# Mutating a nanobody against an anti-sigma factor antagonist

The target is an anti-sigma factor antagonist from Streptosporangiales.

Target sequence: MQHEHGLTVTLRPHSAHLHTVLVAGDLDHHTAFRLRAALDEIALAPGAGVVIDLSAMTFCDSTGISILVAAHQRAHEAGAALALAGMERDIVYVFQIMGLDRLLALYDTPEEAIAALRRPREG

Starting nanobody, numbered sequentially rather than by an antibody scheme: QLQLVESGGGLVQAGGSLRLSCTASGSTNQMGWFRQGPGKEREFVAYIFGEVLYPYYADSVKGRFTISRDNAKNTLYLQMNSLKSEDTAVYYCAALVDTERISLVWGKGTRVTVSS

Co-folded model of the target and the binder:
Amino acid sequence: MQHEHGLTVTLRPHSAHLHTVLVAGDLDHHTAFRLRAALDEIALAPGAGVVIDLSAMTFCDSTGISILVAAHQRAHEAGAALALAGMERDIVYVFQIMGLDRLLALYDTPEEAIAALRRPREG
Amino acid sequence: QLQLVESGGGLVQAGGSLRLSCTASGSTNQMGWFRQGPGKEREFVAYIFGEVLYPYYADSVKGRFTISRDNAKNTLYLQMNSLKSEDTAVYYCAALVDTERISLVWGKGTRVTVSS
């Protein structure tokens, strides 16, 4: 079995309406399609939630950021919730300077993100 | 080294329009506009990203400003309509640069003054 280079994406159902997506390795122009493909397997609908766990992400370029923003847009348009968790401080800082922290839900840990997304959203 | 040069700023009456331009010295995929008003911190205005469905806008400018990009010219635009005095600021172009670490590169800014 040939080892995948650059990025591993692991999609796990956490509950009936909540999925976690573990991203390990480099999220960049060459690897971003793997994350997009995994996210496309999730049925986004009102009441659904997605936590993207970035705690094992070792590198992220501008294409990687673009994919994460696009994932948020797709979730938002479907009435679903999306959260990002575990990003390194350097990447969080870039998000904050760009004002993306006001658009995207950022959490220090995947456990915090999961807890936040399990609460019913106000209608 | 990527360089960004803004232009198009100036003095305009409230209700007027301006178009800002930002020319990049090389290819960049992700660009945006920011502004810093007198005595304020720099704030987000608009982004355009290659993978997103729509540009993002700050709430204060939605419906009045339009961001666009000409990839052949490496140029980002900001069409500003229905200008208000609170839009007075130095407007900065910014781009994400992919090196050993992702980082932001900033232009030197172009001044917009909206008079009442």

All structures and binding effects described here are computed predictions, not measurements.

## Ser103→Thr

The binder's Ser103 has no lasting contact with the target. With this mutation, predicted binding improves. Thr103 makes no lasting contact either, so the contacts do not explain the gain. This mutant becomes the template, the design that receives further mutations until a better one replaces it.

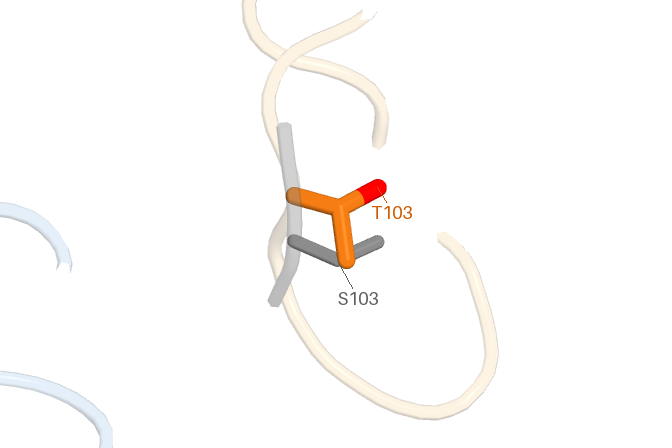
Ser103→Thr, with the old side chain gray and the new one orange; target residues, blue in close-ups, are too distant to appear. Throughout, dashed lines are the polar contacts of just the one model drawn; the text goes by what most predictions agree on, which may be fewer bonds.

## Tyr54→Phe

Tyr54 rests against the target's Gln73 and Glu77 and hydrogen-bonds to both. The mutant's affinity is estimated to be lower than the template's. Phe54 keeps only the packing against Gln73, so removing the hydroxyl probably costs polar bonding without compensation here.

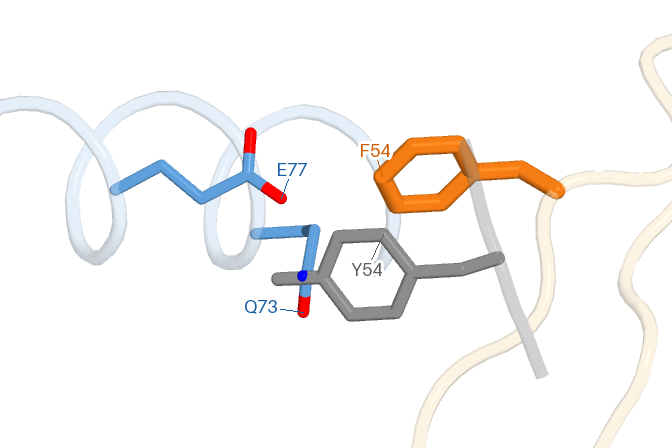
Tyr54→Phe beside target Gln73 and Glu77.

## Glu51→Asp/Val52→Ile/Tyr54→Phe

Glu51 forms a salt bridge with target Arg36, Val52 touches target Val69, Ala70 and Gln73, and Tyr54 bonds to Gln73 and Glu77. Together, the changes increase the binder's predicted affinity, and the mutant becomes the template.

Asp51 trades the bridge for a hydrogen bond to target Ser66, Ile52 covers Val69 and Ala70, and Phe54 meets target Val69, Gln73 and Leu103. Since Phe54 alone is unfavorable, its new neighbors may help seat the ring on this largely hydrophobic surface.

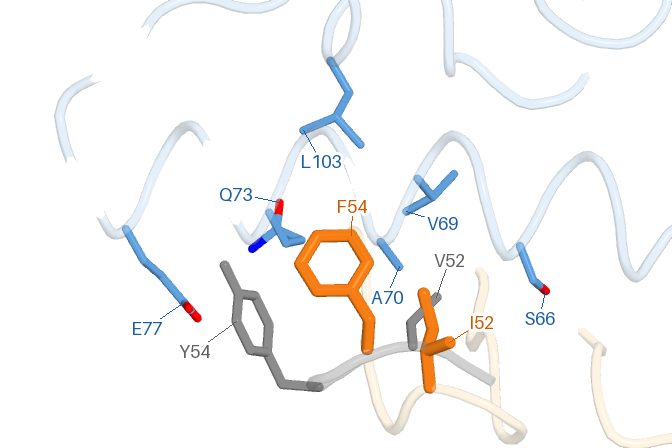
Val52→Ile/Tyr54→Phe with target Ser66, Val69, Ala70, Gln73, Glu77 and Leu103.

## Arg101→Gly/Ile102→Leu/Leu104→Asn

Arg101 pairs with target Asp90, Ile102 touches target Asp61, Ser62 and Ile65, and Leu104 lies against target Ile97. With these mutations, the binder's modelled hold loosens sharply. Leu102 adds target Cys60 and Val94, but Gly101 loses the salt bridge and Asn104 only grazes Ile97. Those losses, perhaps with a more flexible loop, may outweigh the added packing.

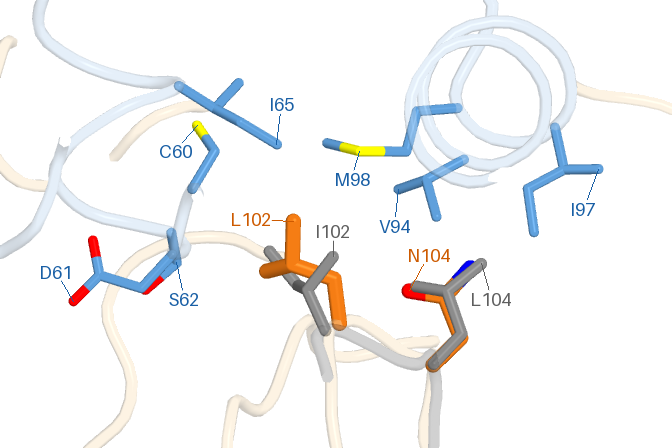
Ile102→Leu/Leu104→Asn with target Cys60, Asp61, Ser62, Ile65, Val94 and Ile97.

## Glu100→Pro

Glu100 just brushes target Phe59. With proline here, predicted binding suffers. Pro100 has no stable contact, and the neighboring Arg101 loses its bridge to target Asp90, possibly because proline's constrained backbone reshapes the loop.

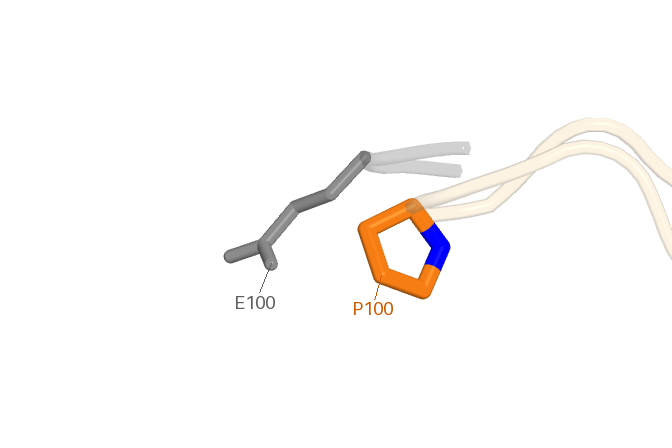
Glu100→Pro, with no target residue near enough to draw.

## Tyr56→Leu/Ile102→Phe

Tyr56 hydrogen-bonds to the backbone of target Gly99 and also touches Leu100 and Leu103, while Ile102 meets target Asp61, Ser62 and Ile65. This mutant's affinity is estimated to be far below the template's. It cannot be placed reliably on the target, so there are no new contacts to explain the drop.

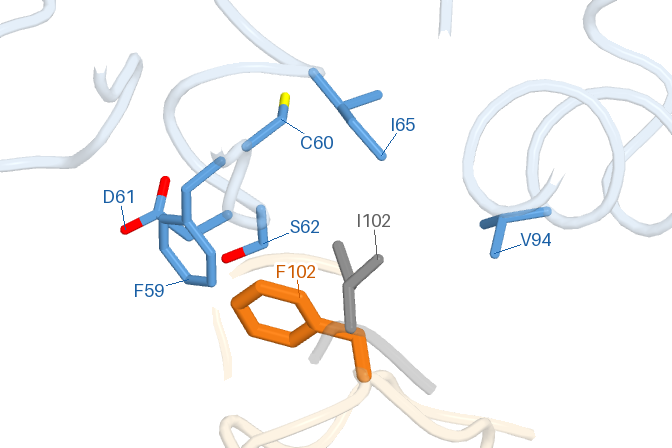
Ile102→Phe laid onto the template's pose, near target Phe59, Asp61, Ser62, Ile65 and Val94.

## Phe54→Ser

Phe54 lies across target Val69, Gln73 and Leu103. The change greatly decreases predicted affinity. Ser54 makes no persistent contact, and the binder's Gln30 and Asp51 lose their bonds to target Ser66. A small polar side chain probably cannot cover the surface that the ring does.

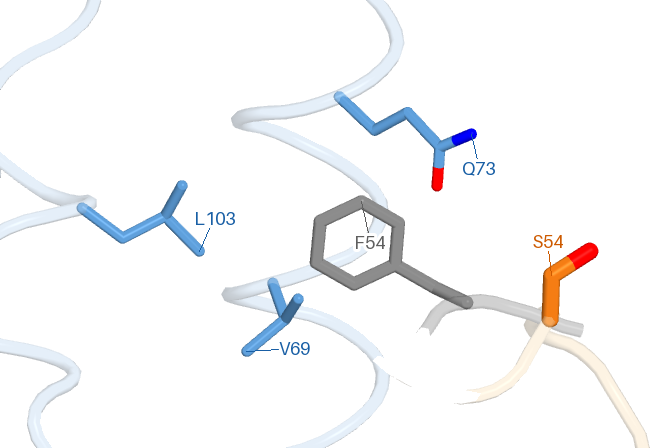
Phe54→Ser with target Val69, Gln73 and Leu103.

## Tyr47→Phe/Phe54→Leu

Tyr47 touches target Met98, and Phe54 spans target Val69, Gln73 and Leu103. With this pair, the computed hold loosens. Phe47 keeps Met98, but Leu54 reaches only Gln73, and the binder's Gln30 loses its hydrogen bonds. Leucine may be too short, although neither mutation is isolated.

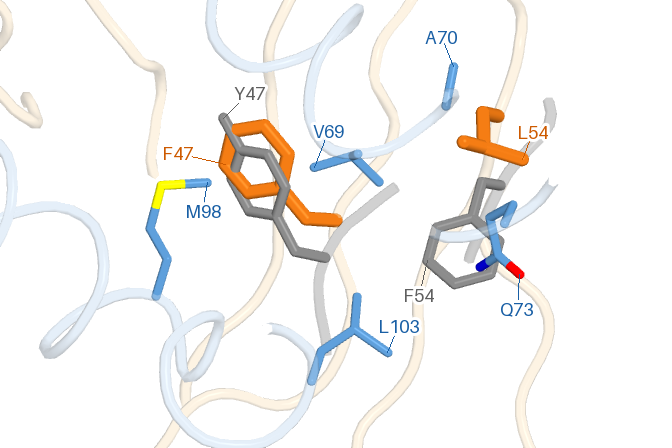
Tyr47→Phe/Phe54→Leu with target Val69, Ala70, Gln73, Met98 and Leu103.

## Gly50→Ser

Gly50 has no stable contact with the target. Predicted binding is essentially unaffected by the mutation, and the template keeps glycine. Ser50 also makes no lasting contact, which may be why it is tolerated.

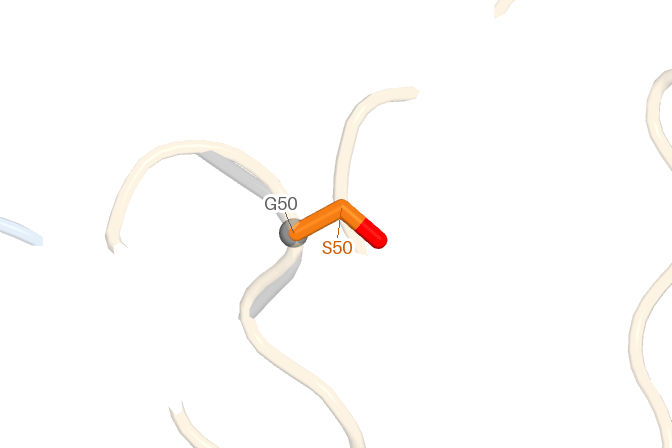
Gly50→Ser, with no target residue in drawing range.

## Gln30→Phe/Pro55→Ile/Glu100→Pro

Gln30 hydrogen-bonds to target Ser66 and the Ser62 backbone, Pro55 has no regular partner, and Glu100 grazes target Phe59. The mutant's estimated affinity is lower than the template's. Phe30 turns to target Met98, while contacts at 55 and 100 are unchanged. Losing the glutamine's bonds is one plausible cause.

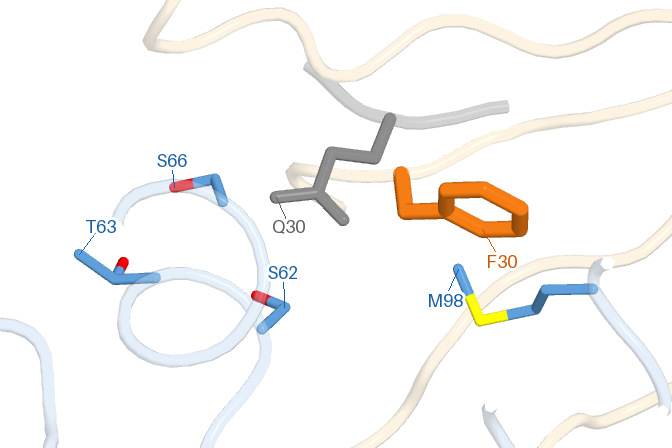
Gln30→Phe with target Ser62, Thr63, Ser66 and Met98.

## Gln30→Leu

Gln30 links the target's Ser62 and Ser66. This single change strongly decreases predicted affinity. Leu30 contacts target Met98 instead, and the binder's Phe49 and Ile52 lose some packing. The serines likely favor an amide, which can hydrogen-bond as a leucine side chain cannot.

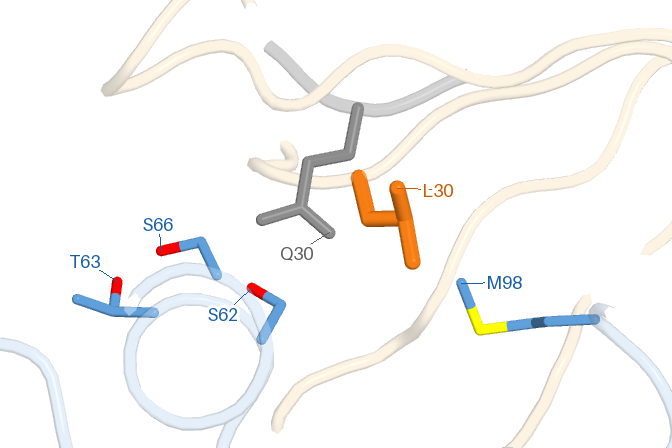
Gln30→Leu with target Ser62, Thr63, Ser66 and Met98.

## Phe49→Leu/Ile102→Trp

Phe49 contacts target Ile65, Val69, Met98 and Leu100, and Ile102 contacts target Asp61, Ser62 and Ile65. With both replaced, the modelled hold is about the same, and the template stays.

Leu49 retains only Ile65 and Val69, while Trp102 spreads over target Cys60, Ile65, Ile91, Val94 and Phe95. A hydrophobic gain at one position may offset a loss at the other.

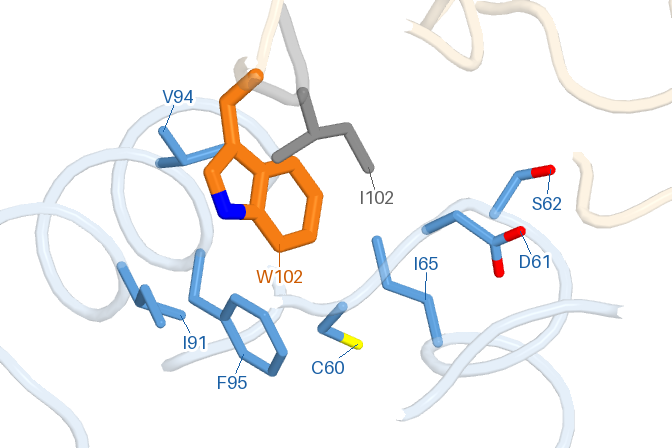
Ile102→Trp with target Cys60, Ile65, Ile91, Val94 and Phe95.

## Gln30→Phe/Pro55→Ile

Gln30 bonds to target Ser62 and Ser66, whereas Pro55 has no stable contact. With this pair, predicted binding suffers. Phe30 again exchanges the serines for target Met98, and Ile55 finds no partner. The pair is therefore unfavorable even without Pro100, probably through the lost hydrogen bonds.

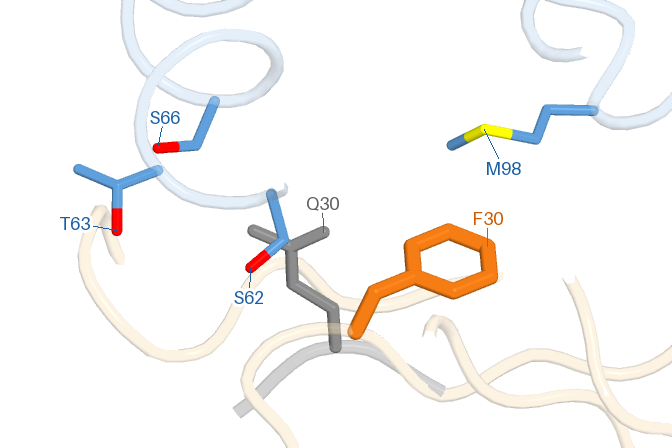
Gln30→Phe near target Ser62, Thr63, Ser66 and Met98.

## Gln30→Ile/Thr99→Gly

Gln30 engages the same target serines, and Thr99 skims target Phe59. The mutant's affinity is estimated to be much lower than the template's. Ile30 touches Ser62 but bonds to neither serine, while Gly99 still skims Phe59. This again suggests that position 30 needs a polar side chain.

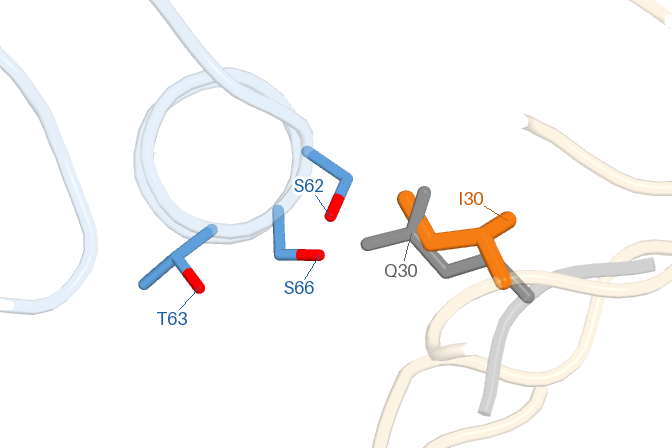
Gln30→Ile with target Ser62, Thr63 and Ser66.

## Thr99→Gly/Leu104→His

Thr99 lightly touches target Phe59, and Leu104 rests on target Ile97. These changes increase predicted affinity and enter the template.

Gly99 keeps the light contact, His104 moves to target Met98, and the binder's Ile102 gains target Val94, although Gln30 loses its bond to target Ser66. Glycine may let the loop settle differently, but neither mutation can take sole credit.

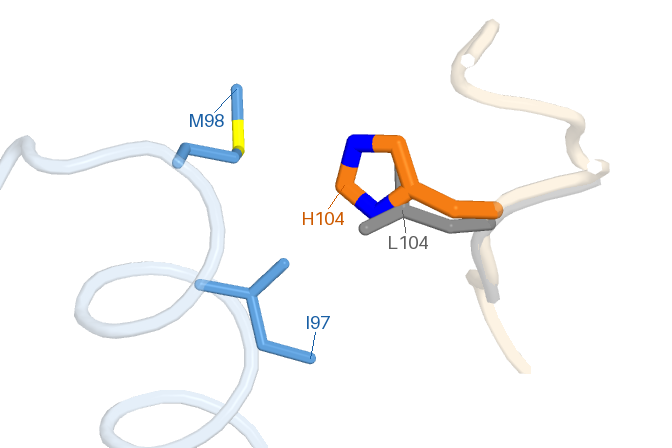
Leu104→His with target Ile97 and Met98.

## Tyr47→Met/Phe49→Leu/Ile102→Met

Tyr47 touches target Met98, Phe49 spans target Ile65, Ser66, Val69, Met98 and Leu100, and Ile102 meets target Asp61, Ser62, Ile65 and Val94. With these mutations, the predicted hold loosens greatly.

Met47 keeps its contact and Met102 swaps Ser62 for target Cys60, but Leu49 retains only Val69. The binder's Ile52 and Phe54 also lose packing. Removing the ring at 49 may be costly when no tryptophan at 102 compensates.

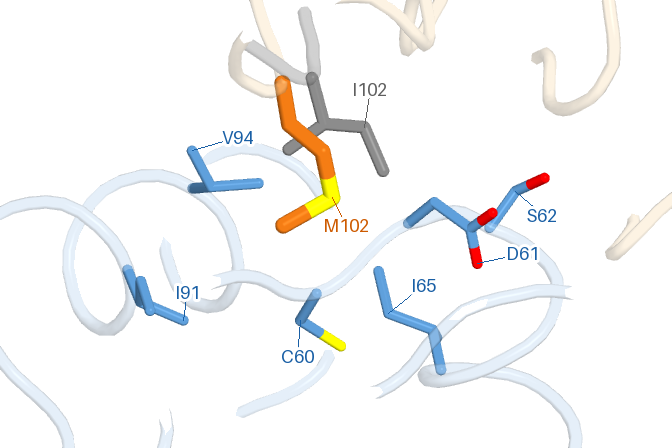
Ile102→Met with target Cys60, Asp61, Ser62, Ile65, Ile91 and Val94.

## Asp51→Glu/Gly99→Pro

Asp51 hydrogen-bonds to target Ser66, and Gly99 brushes target Phe59. Here predicted binding suffers severely. No trustworthy bound arrangement emerges, so contacts cannot show why, though proline might distort a loop that accommodates glycine.

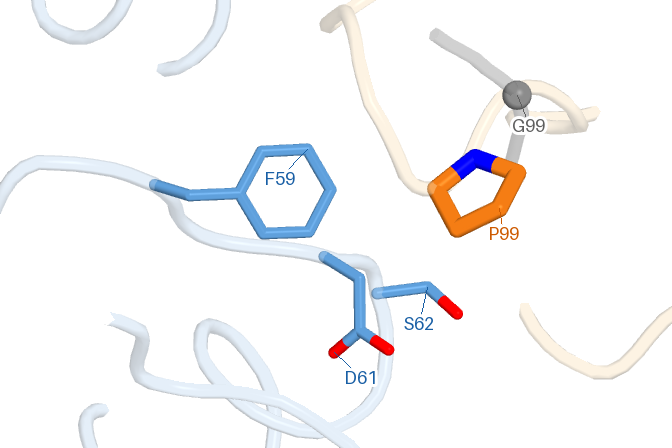
Gly99→Pro laid onto the template's pose, near target Phe59, Asp61 and Ser62.

## Gly50→Ser/Pro55→Thr

Neither Gly50 nor Pro55 consistently touches the target. The mutant's affinity is estimated to be higher than the template's, so it takes over that role.

Ser50 and Thr55 make no stable contacts themselves, but target Ser66 regains its bond to the binder's Gln30 and gains packing from Ile52. The effect is probably indirect, through loop shape. Ser50 alone is neutral in an earlier template, which points to Thr55 or the combination.

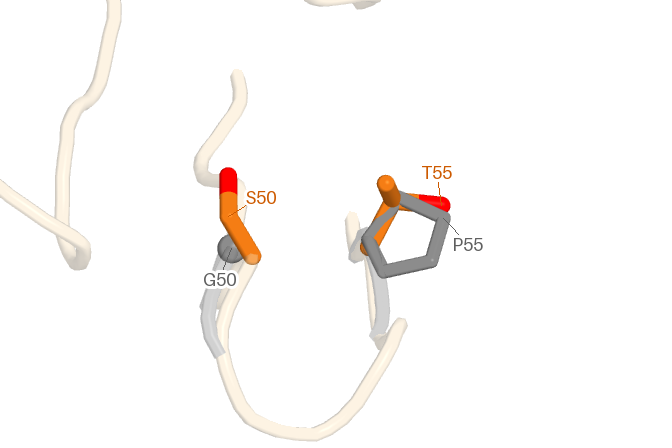
Gly50→Ser/Pro55→Thr, with no target residue close enough to show.

## Leu53→Gly/Glu100→Pro/His104→Phe

Leu53 has no lasting contact, Glu100 grazes target Phe59, and His104 rests on target Met98. The changes decrease predicted affinity. Phe104 touches both Ile97 and Met98 of the target, and contacts at 53 and 100 are unchanged, leaving the loss unexplained. Pro100, unfavorable alone in an earlier template, may contribute.

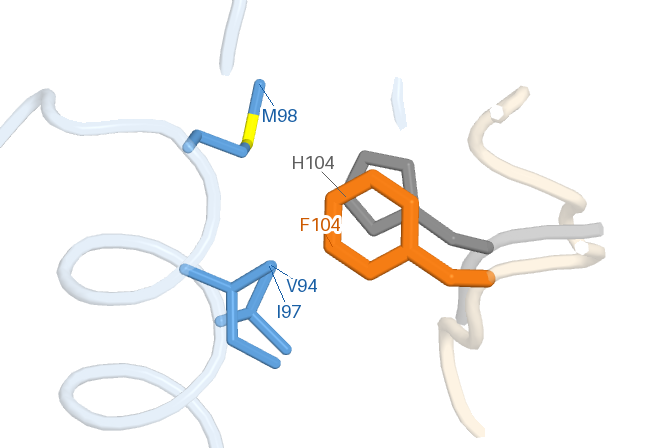
His104→Phe with target Val94, Ile97 and Met98.

## The final design and what the target favors

The best design carries Gly50→Ser/Glu51→Asp/Val52→Ile/Tyr54→Phe/Pro55→Thr/Thr99→Gly/Ser103→Thr/Leu104→His. It is predicted to bind far better than the starting nanobody, with a confidently modelled interface.

Final sequence: QLQLVESGGGLVQAGGSLRLSCTASGSTNQMGWFRQGPGKEREFVAYIFSDILFTYYADSVKGRFTISRDNAKNTLYLQMNSLKSEDTAVYYCAALVDGERITHVWGKGTRVTVSS

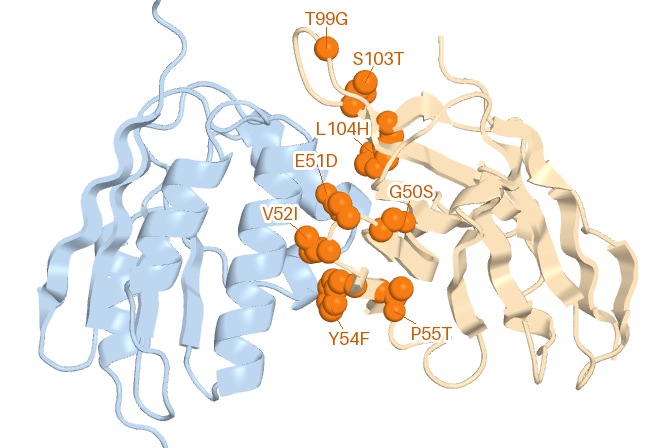
The final complex, with the target pale blue, the binder pale orange and the mutated side chains as orange spheres.

The predictions favor hydrophobic cover for the target's helices. The binder's Phe49 lies over Ile65, Val69 and Met98, its Ile52 and Phe54 extend across Ala70, Gln73 and Leu103, and its Ile102 joins Ile65 to Val94. The binder's aromatic Phe34, Phe44, Tyr47, Tyr56 and Trp106 surround the target stretch from Ile97 to Leu100, with His104 alongside.

For the target's Ser62 and Ser66, the predictions favor hydrogen-bonding partners, supplied by the binder's Gln30, Asp51 and Asp98. Its Asp59 adds a salt bridge to target Arg102.

They disfavor hydrophobic residues at binder position 30, smaller replacements for the ring at 54, and proline at 100. Proline at 99 and uncompensated shrinking of Phe49 also look risky, though both appear only in combinations. Positions without steady contacts still deserve attention, as Thr103 and the Ser50/Thr55 pair both improve predicted binding.